The target is the Stage 0 sporulation protein A homolog from Thermincola.

Target sequence: MSGFPLKVLIIDDQAGVRHLLEAVAQEEGCQTFTGCNGFEAVDQVKKNQPDLIFMDIRMPGMDGTQALEIILQMGLDIEIVMMTAFAEKEVLDKTPSGRVRYLIKPFDIEEIRSIIRTLADNGNNRQISVG

Starting antibody Fv, with VH and VL each numbered sequentially: VH: EVQLQQSGPELVKPGASVKISCKASGYGSTNFGINWVKQSHGKNLEWIGLISLDFDFKRYNQKFKGKATLTVDKSSRTAYMELLSLTSEDSAVYYCARIDGFDNTLAVWGAGTTVTVSS VL: DIQMTQTTSSLSASLGDRVTISCRASQDRSNYLHWYQQKPDGTVNLLIFYANRLHSGVPSRFSGSGSGTDYSLTISNLEQEDIATYFCQQRRFGYRTFGGGTKLEIK

A model of the two together, with the target as the first chain:
Amino acid sequence: MSGFPLKVLIIDDQAGVRHLLEAVAQEEGCQTFTGCNGFEAVDQVKKNQPDLIFMDIRMPGMDGTQALEIILQMGLDIEIVMMTAFAEKEVLDKTPSGRVRYLIKPFDIEEIRSIIRTLADNGNNRQISVG
Amino acid sequence: EVQLQQSGPELVKPGASVKISCKASGYGSTNFGINWVKQSHGKNLEWIGLISLDFDFKRYNQKFKGKATLTVDKSSRTAYMELLSLTSEDSAVYYCARIDGFDNTLAVWGAGTTVTVSS
Amino acid sequence: DIQMTQTTSSLSASLGDRVTISCRASQDRSNYLHWYQQKPDGTVNLLIFYANRLHSGVPSRFSGSGSGTDYSLTISNLEQEDIATYFCQQRRFGYRTFGGGTKLEIK
Repeated sequence: MSGFPLKVLIIDDQAGVRHLLEAVAQEEGCQTFTGCNGFEAVDQVKKNQPDLIFMDIRMPGMDGTQALEIILQMGLDIEIVMMTAFAEKEVLDKTPSGRVRYLIKPFDIEEIRSIIRTLADNGNNRQISVG
Repeated sequence: EVQLQQSGPELVKPGASVKISCKASGYGSTNFGINWVKQSHGKNLEWIGLISLDFDFKRYNQKFKGKATLTVDKSSRTAYMELLSLTSEDSAVYYCARIDGFDNTLAVWGAGTTVTVSS
Repeated sequence: DIQMTQTTSSLSASLGDRVTISCRASQDRSNYLHWYQQKPDGTVNLLIFYANRLHSGVPSRFSGSGSGTDYSLTISNLEQEDIATYFCQQRRFGYRTFGGGTKLEIK
């Protein structure tokens, strides 16, 4: 279903990372939103209800782990990709479900494209969201 | 810990509407998603939709838009589902279930509410 | 739309048996498959989430397996309390689809 662009939220405190991922997602036809900390992540999820989140674990203020907990408890149907260093991934293993996917830094741009394209193909059966 | 208490059985006439409830209780009963599931003929399960007790959010299965309306009373921690323009096809057991935020599963279910549309 | 098929609607087995219940998705676009148990009194329990992870408090005689379009729930050493109907369920972008259920009876 190519009539709806995927909504992609990118949360990273580093502007360079945000701009890179936003550009990659926009090249794939996505509508993008950004934030630089966990508070903005939670706010953007409530406001825009994205299909996909790329969120860094380490950020000043509310970090990605704290934001993830809040977002998961909303019970929303969002695909979540946590961006993490290898050691940080071990800390996140306390969430033993397959609920989130991890992307280990440094990541390949082709990994980002692959995730987006897979989700776009799956989106053909996407339900209409009511916010 | 967390429990879901559903309202009692309903016997209603075709064309009427009915409103059933699901009350969340127990410690840590915040930030919930309450899902509703229809079971027809003691067999087929169909997801109806979900509503947040704490956030301004709800989502419907498209099949049930226009048939079901989900609301909440945040102060009493109670979710409601209203079924409109009832027909015999709406006779079923309706469950509410709490979503677990970390694995997004329906880990806690209410006992169900039987709705019988008599004609 | 994703369809979930449990081709066996009813299954009879003896106490102590190993029982396998199958579930097939119409497409391999689902990443999430869960198994639920519904007791005769209507009580619903989560057994297995994400195909093979055992929910807290569920006896270890229950296990899940599979990937892609084909999934299985296995009950080893069947007990009387396992009399129930078993449903597979996929979740995808806010849409949840259940299989038709497999009723398990003890001979």

All structures and binding outcomes here come from a structure prediction model, and none has been measured experimentally.

The first candidate changes F to L at VH position 57 and R to I at VH position 59, both in CDR-H2, and N to Y at VL position 31 in CDR-L1. It is predicted to bind worse than the starting design, which remains the incumbent. VH F57 rests against target Q49 and L76, VH R59 grazes target D77, and VL N31 has no stable contact. The candidate cannot be placed confidently. A smaller packing surface or the loss of a positive charge near D77 could be responsible.

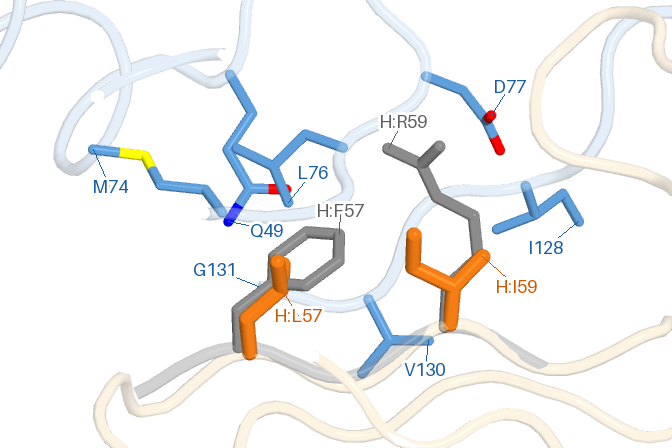
F to L at VH position 57 and R to I at VH position 59 are shown near target Q49, L76 and D77, with old side chains gray, new ones orange and target residues blue. These views use one predicted model apiece and draw its polar contacts as dashes; the text counts only contacts that most of the models share.

The second candidate changes F to D at VL position 49, in the framework. Computed binding goes down, and the edit is dropped. VL F49 makes no consistent contact with the target and the new pose is uncertain, so contacts do not explain the result. The ring may help support the neighboring loops.

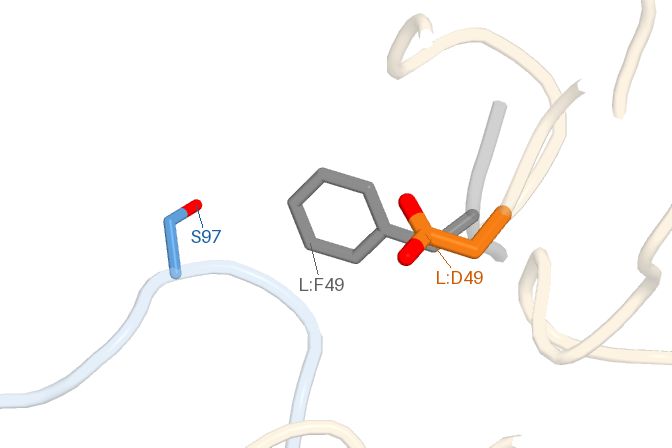
F to D at VL position 49 is shown with target S97.

The third candidate combines N to Q at VH position 104 in CDR-H3, N to D at VL position 31, and R to S at VL position 91 in CDR-L3. It scores below the incumbent and is set aside. VH N104 lies against target R99, while VL R91 forms a salt bridge with target D77 despite the like charge of R99 nearby. No reliable pose emerges after the edits. Serine cannot keep that bridge, a plausible cost, though the other edits may contribute.

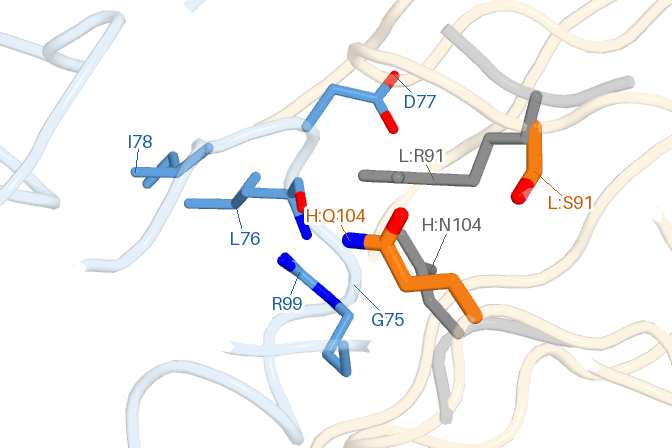
N to Q at VH position 104 and R to S at VL position 91 appear with target D77 and R99.

The fourth candidate carries K to R at VH position 58 in CDR-H2, F to I at VH position 102 in CDR-H3, and G to K at VL position 94 in CDR-L3. The set is expected to reduce affinity, so the incumbent stays. VH F102 packs against target L72 and T95, whereas VH K58 has no regular partner and VL G94 only brushes target D77. Isoleucine may cover the patch less well than a flat ring, but combined edits and an unresolved pose leave the cause open.

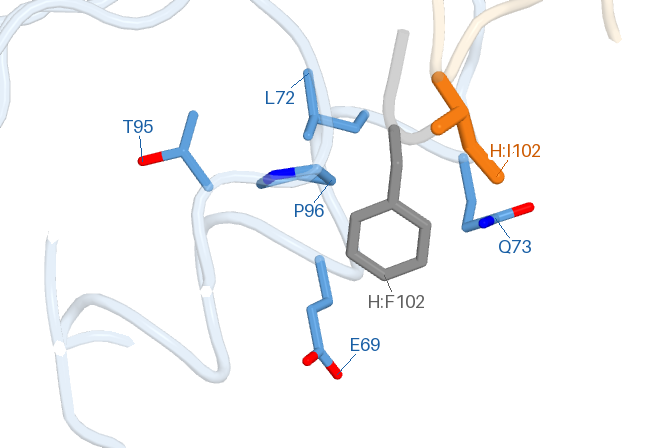
F to I at VH position 102 is drawn among target E69, L72, Q73 and T95.

The fifth candidate changes N to Q at VH position 31, in CDR-H1. This is predicted to diminish binding and is not kept. The asparagine makes only marginal contact with target Q73, and the glutamine version has no dependable placement. The edit keeps the amide and adds just a methylene, and the contacts offer no clear reason for the loss.

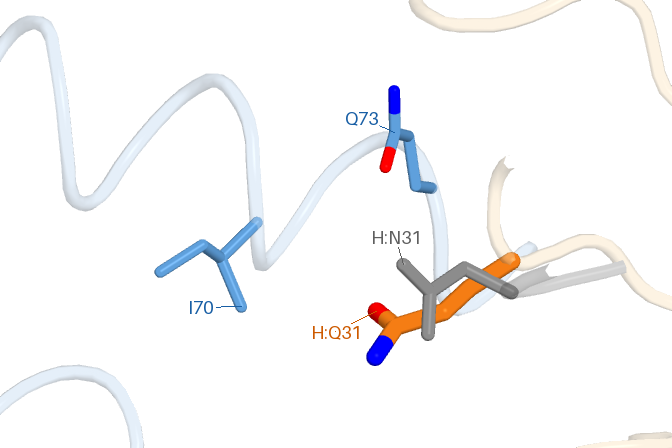
N to Q at VH position 31 is shown beside target I70 and Q73.

The sixth candidate changes G to D at VH position 101 in CDR-H3, F to L at VL position 49, and R to G at VL position 96 in CDR-L3. Computed binding falls, leaving the incumbent in place. VH G101 just reaches target L72, VL R96 just reaches target D77, and VL F49 has no lasting contact. The new arrangement is uncertain. Putting a carboxylate near a leucine could be costly, as could removing a positive charge near D77.

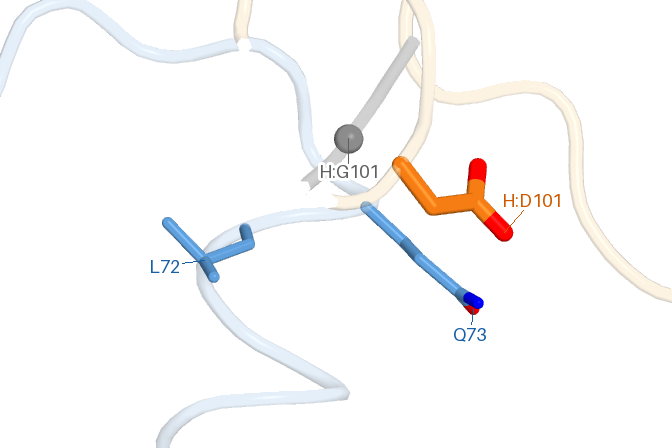
G to D at VH position 101 appears with target L72 and Q73.

The seventh candidate brings together F to H at VH position 102, Y to R at VL position 32 in CDR-L1, and R to G at VL position 53 in CDR-L2. It is predicted to bind worse and is discarded. Each original residue touches the target: VH F102 at L72 and T95, VL Y32 at G98 and through a hydrogen bond to E79, and VL R53 at P96. The replacements cannot be located with confidence. A more polar ring at VH 102 or the missing side chain at VL 53 may weaken packing, but no edit can be singled out.

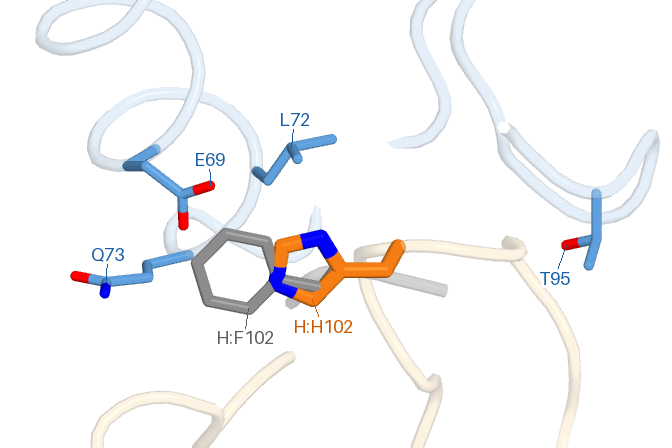
F to H at VH position 102 is shown with target E69, L72, Q73 and T95.

The eighth candidate changes S to H at VH position 52, in CDR-H2. It is predicted to bind far better and becomes the incumbent. The serine has no steady partner, whereas histidine hydrogen bonds to the backbone of target M74 and G75 and packs against L76. Its polar ring probably spans a gap that serine is too short to cross. Elsewhere, VH N31 gains a hydrogen bond to the target Q73 backbone, and VH F57 and K58 gain packing against target D77 and G131, respectively. VH F102 loses target T95, and VL R53 loses target P96.

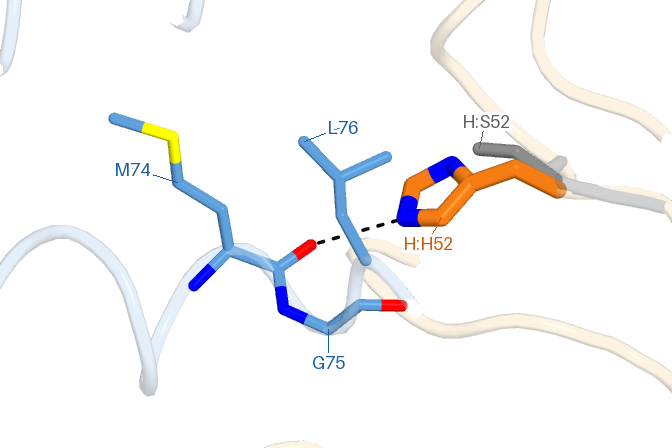
S to H at VH position 52 is drawn with target M74, G75 and L76.

The ninth candidate changes N to D at VH position 31, G to F at VH position 101, and F to I at VL position 93 in CDR-L3. It scores far below the incumbent, and none of its edits is retained. In the incumbent, VH N31 bonds to the target Q73 backbone and touches M74, and the VH G101 backbone bonds to target R99. VL F93 lies against target E79, T118 and L119, with its backbone bonded to E79. Any of these interactions could be disturbed, and no trustworthy pose shows which.

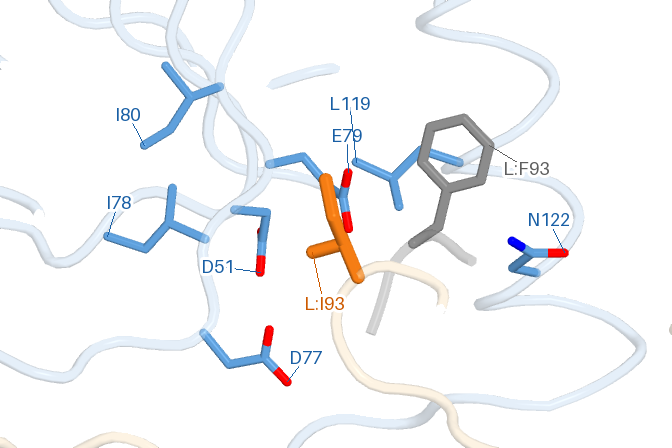
F to I at VL position 93 appears near target E79, L119 and N122.

The tenth candidate changes G to Y at VH position 101. Computed binding goes down sharply, so glycine stays. The incumbent's backbone hydrogen bond to target R99 gives way to an unresolved pose. Since the candidates with aspartate or phenylalanine here also lose, the site probably lacks room for a side chain or needs a backbone shape that glycine adopts most easily.

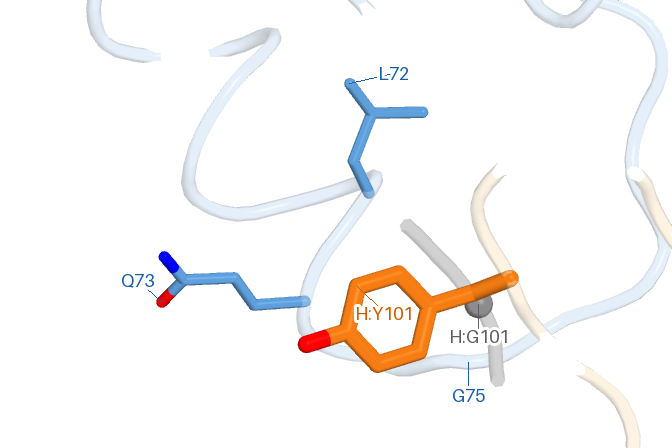
G to Y at VH position 101 is shown with target L72, Q73 and G75.

The eleventh candidate changes G to R at VL position 94. Predicted binding is about the same, and the incumbent stands. Glycine's backbone hydrogen bond to target E79 is exchanged for an arginine salt bridge with target D51 and packing against F4. The pose also shifts. VH G33 gains a backbone hydrogen bond with target M74, VH L50 moves from target D77 to L76, and VH H52 trades its bond to M74 for packing. VH N31 loses its bond to target Q73. The gains and losses appear to cancel.

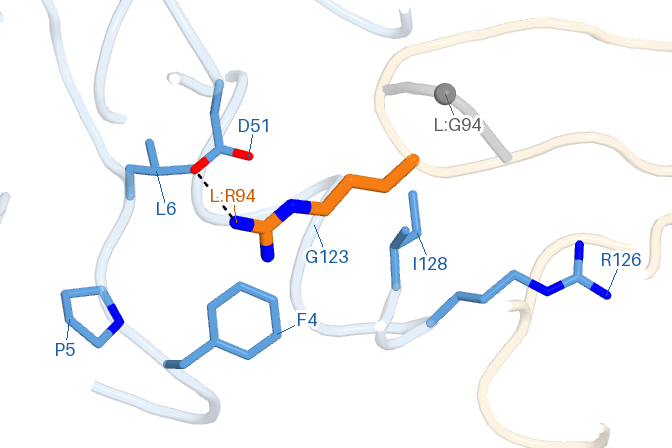
G to R at VL position 94 is drawn near target F4, L6 and D51.

The twelfth candidate changes F to Q at VH position 57. The edit is expected to enhance affinity and is carried forward. Glutamine gives up the ring's contact with target Q49 but still packs against L76 and D77, and it adds a hydrogen bond to the D77 backbone. Nearby, VH R59 gains a salt bridge, packing and a hydrogen bond with that same aspartate. This polar network seems to outweigh losing the VH N31 bond to target Q73 and the contacts of VH K58 and R59 with target G131 and V130.

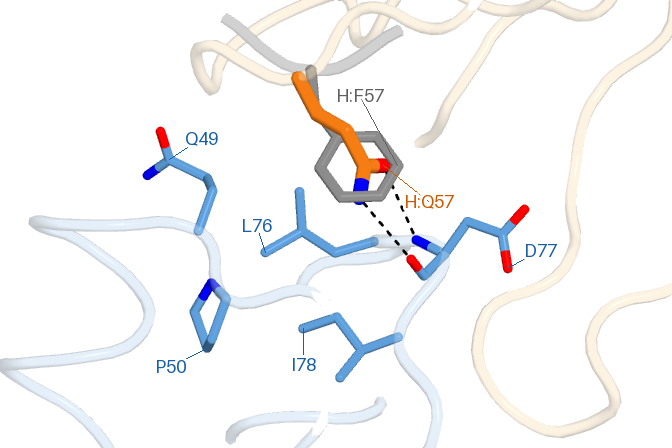
F to Q at VH position 57 is shown with target Q49, L76 and D77.

The thirteenth candidate changes R to K at VH position 59. It scores about level with the incumbent, which keeps its arginine. Both side chains form a salt bridge with target D77 and bond to its backbone. Lysine lacks arginine's bridge to target D51 but touches I128, and the VL F93 backbone gains a bond to target E79. A long, positive side chain reaching D77 may be what matters here.

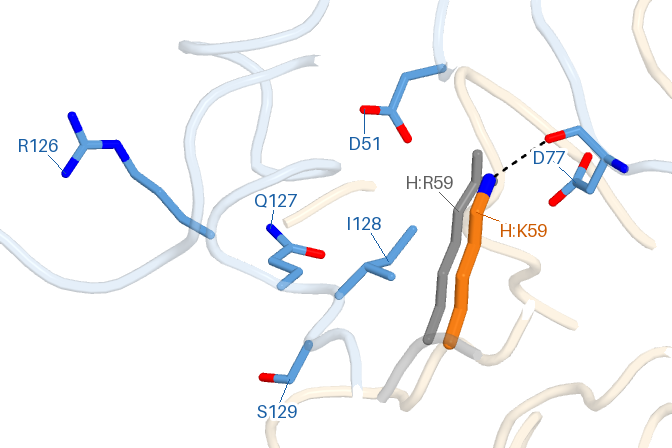
R to K at VH position 59 appears with target D51, D77 and I128.

The fourteenth candidate combines N to D at VH position 104, Y to R at VL position 32, and G to R at VL position 94. Together they are predicted to boost binding, and the candidate becomes the incumbent. Where VL Y32 only rests on target G98, arginine forms a salt bridge with E79 and bonds to the backbone of G98 and R99. VL position 94 goes from no stable contact to bridging target D51, packing against L119 and bonding through its backbone to N122. VH D104 keeps the packing against target R99, while VH F102 and D103 gain target K94 and P96, respectively.

Like charges also approach: VH D104 nears target D77, VL R32 nears target R99, and VL R29 nears target R101. The new bonds plausibly outweigh this repulsion. The credit belongs to the set, since VL R94 alone makes little difference in an earlier background and VL R32 also occurs in a losing combination.

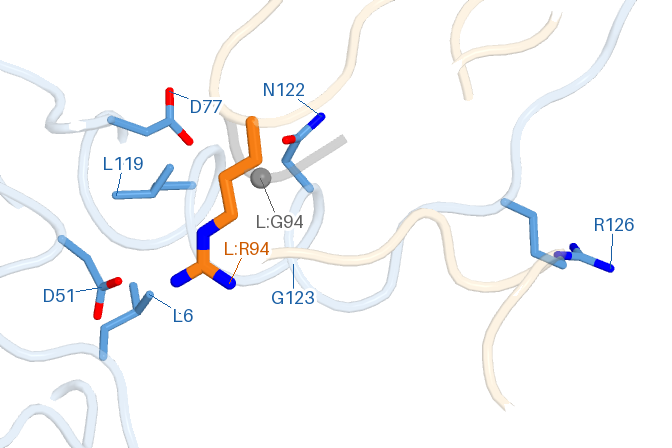
G to R at VL position 94 is shown with target D51, L119 and N122.

The fourteenth candidate is the best overall, with a confidently modelled interface and predicted binding far above that of the start. It carries VH H52, Q57 and D104 with VL R32 and R94.

Final design: VH: EVQLQQSGPELVKPGASVKISCKASGYGSTNFGINWVKQSHGKNLEWIGLIHLDFDQKRYNQKFKGKATLTVDKSSRTAYMELLSLTSEDSAVYYCARIDGFDDTLAVWGAGTTVTVSS VL: DIQMTQTTSSLSASLGDRVTISCRASQDRSNRLHWYQQKPDGTVNLLIFYANRLHSGVPSRFSGSGSGTDYSLTISNLEQEDIATYFCQQRRFRYRTFGGGTKLEIK

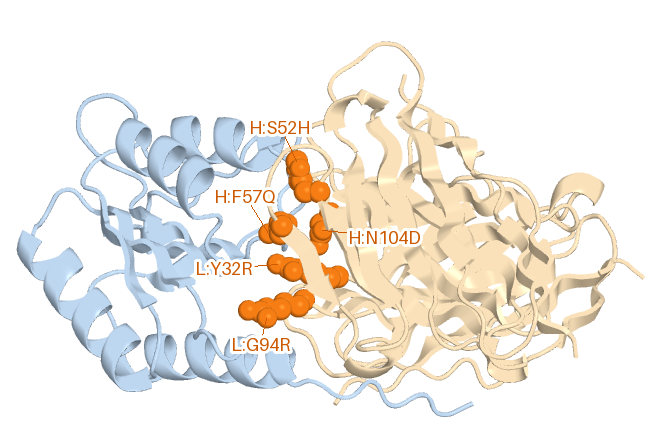
The whole final complex shows the target in pale blue, the binder in pale orange and the side chains that differ from the start as orange spheres.

The predictions favor a binder that hydrogen bonds to the exposed backbone of target M74 through D77 while packing against L76. Histidine at VH 52 and glutamine at VH 57 do both, and they have the clearest support from single edits. Target D51, D77 and E79 form an acidic patch suited to long, positive side chains: arginine or lysine at VH 59, and arginines at VL 32, 91, 94 and 96. Aromatic rings supply the surrounding packing, with VH F55 on target M74 and L76, VH F102 on target L72, VL Y50 on target P96, G98 and R99, and VL F93 on target T118 and L119.

The predictions also favor keeping glycine at VH 101, asparagine at VH 31 and phenylalanine at VL 49. Bulk at VH 101 is the clearest thing to avoid. Replacing VH F102, VL F93, VL R91 or VL R96 also looks risky, although that evidence comes only from combined edits. An added salt bridge need not raise computed binding when existing hydrogen bonds are lost in exchange.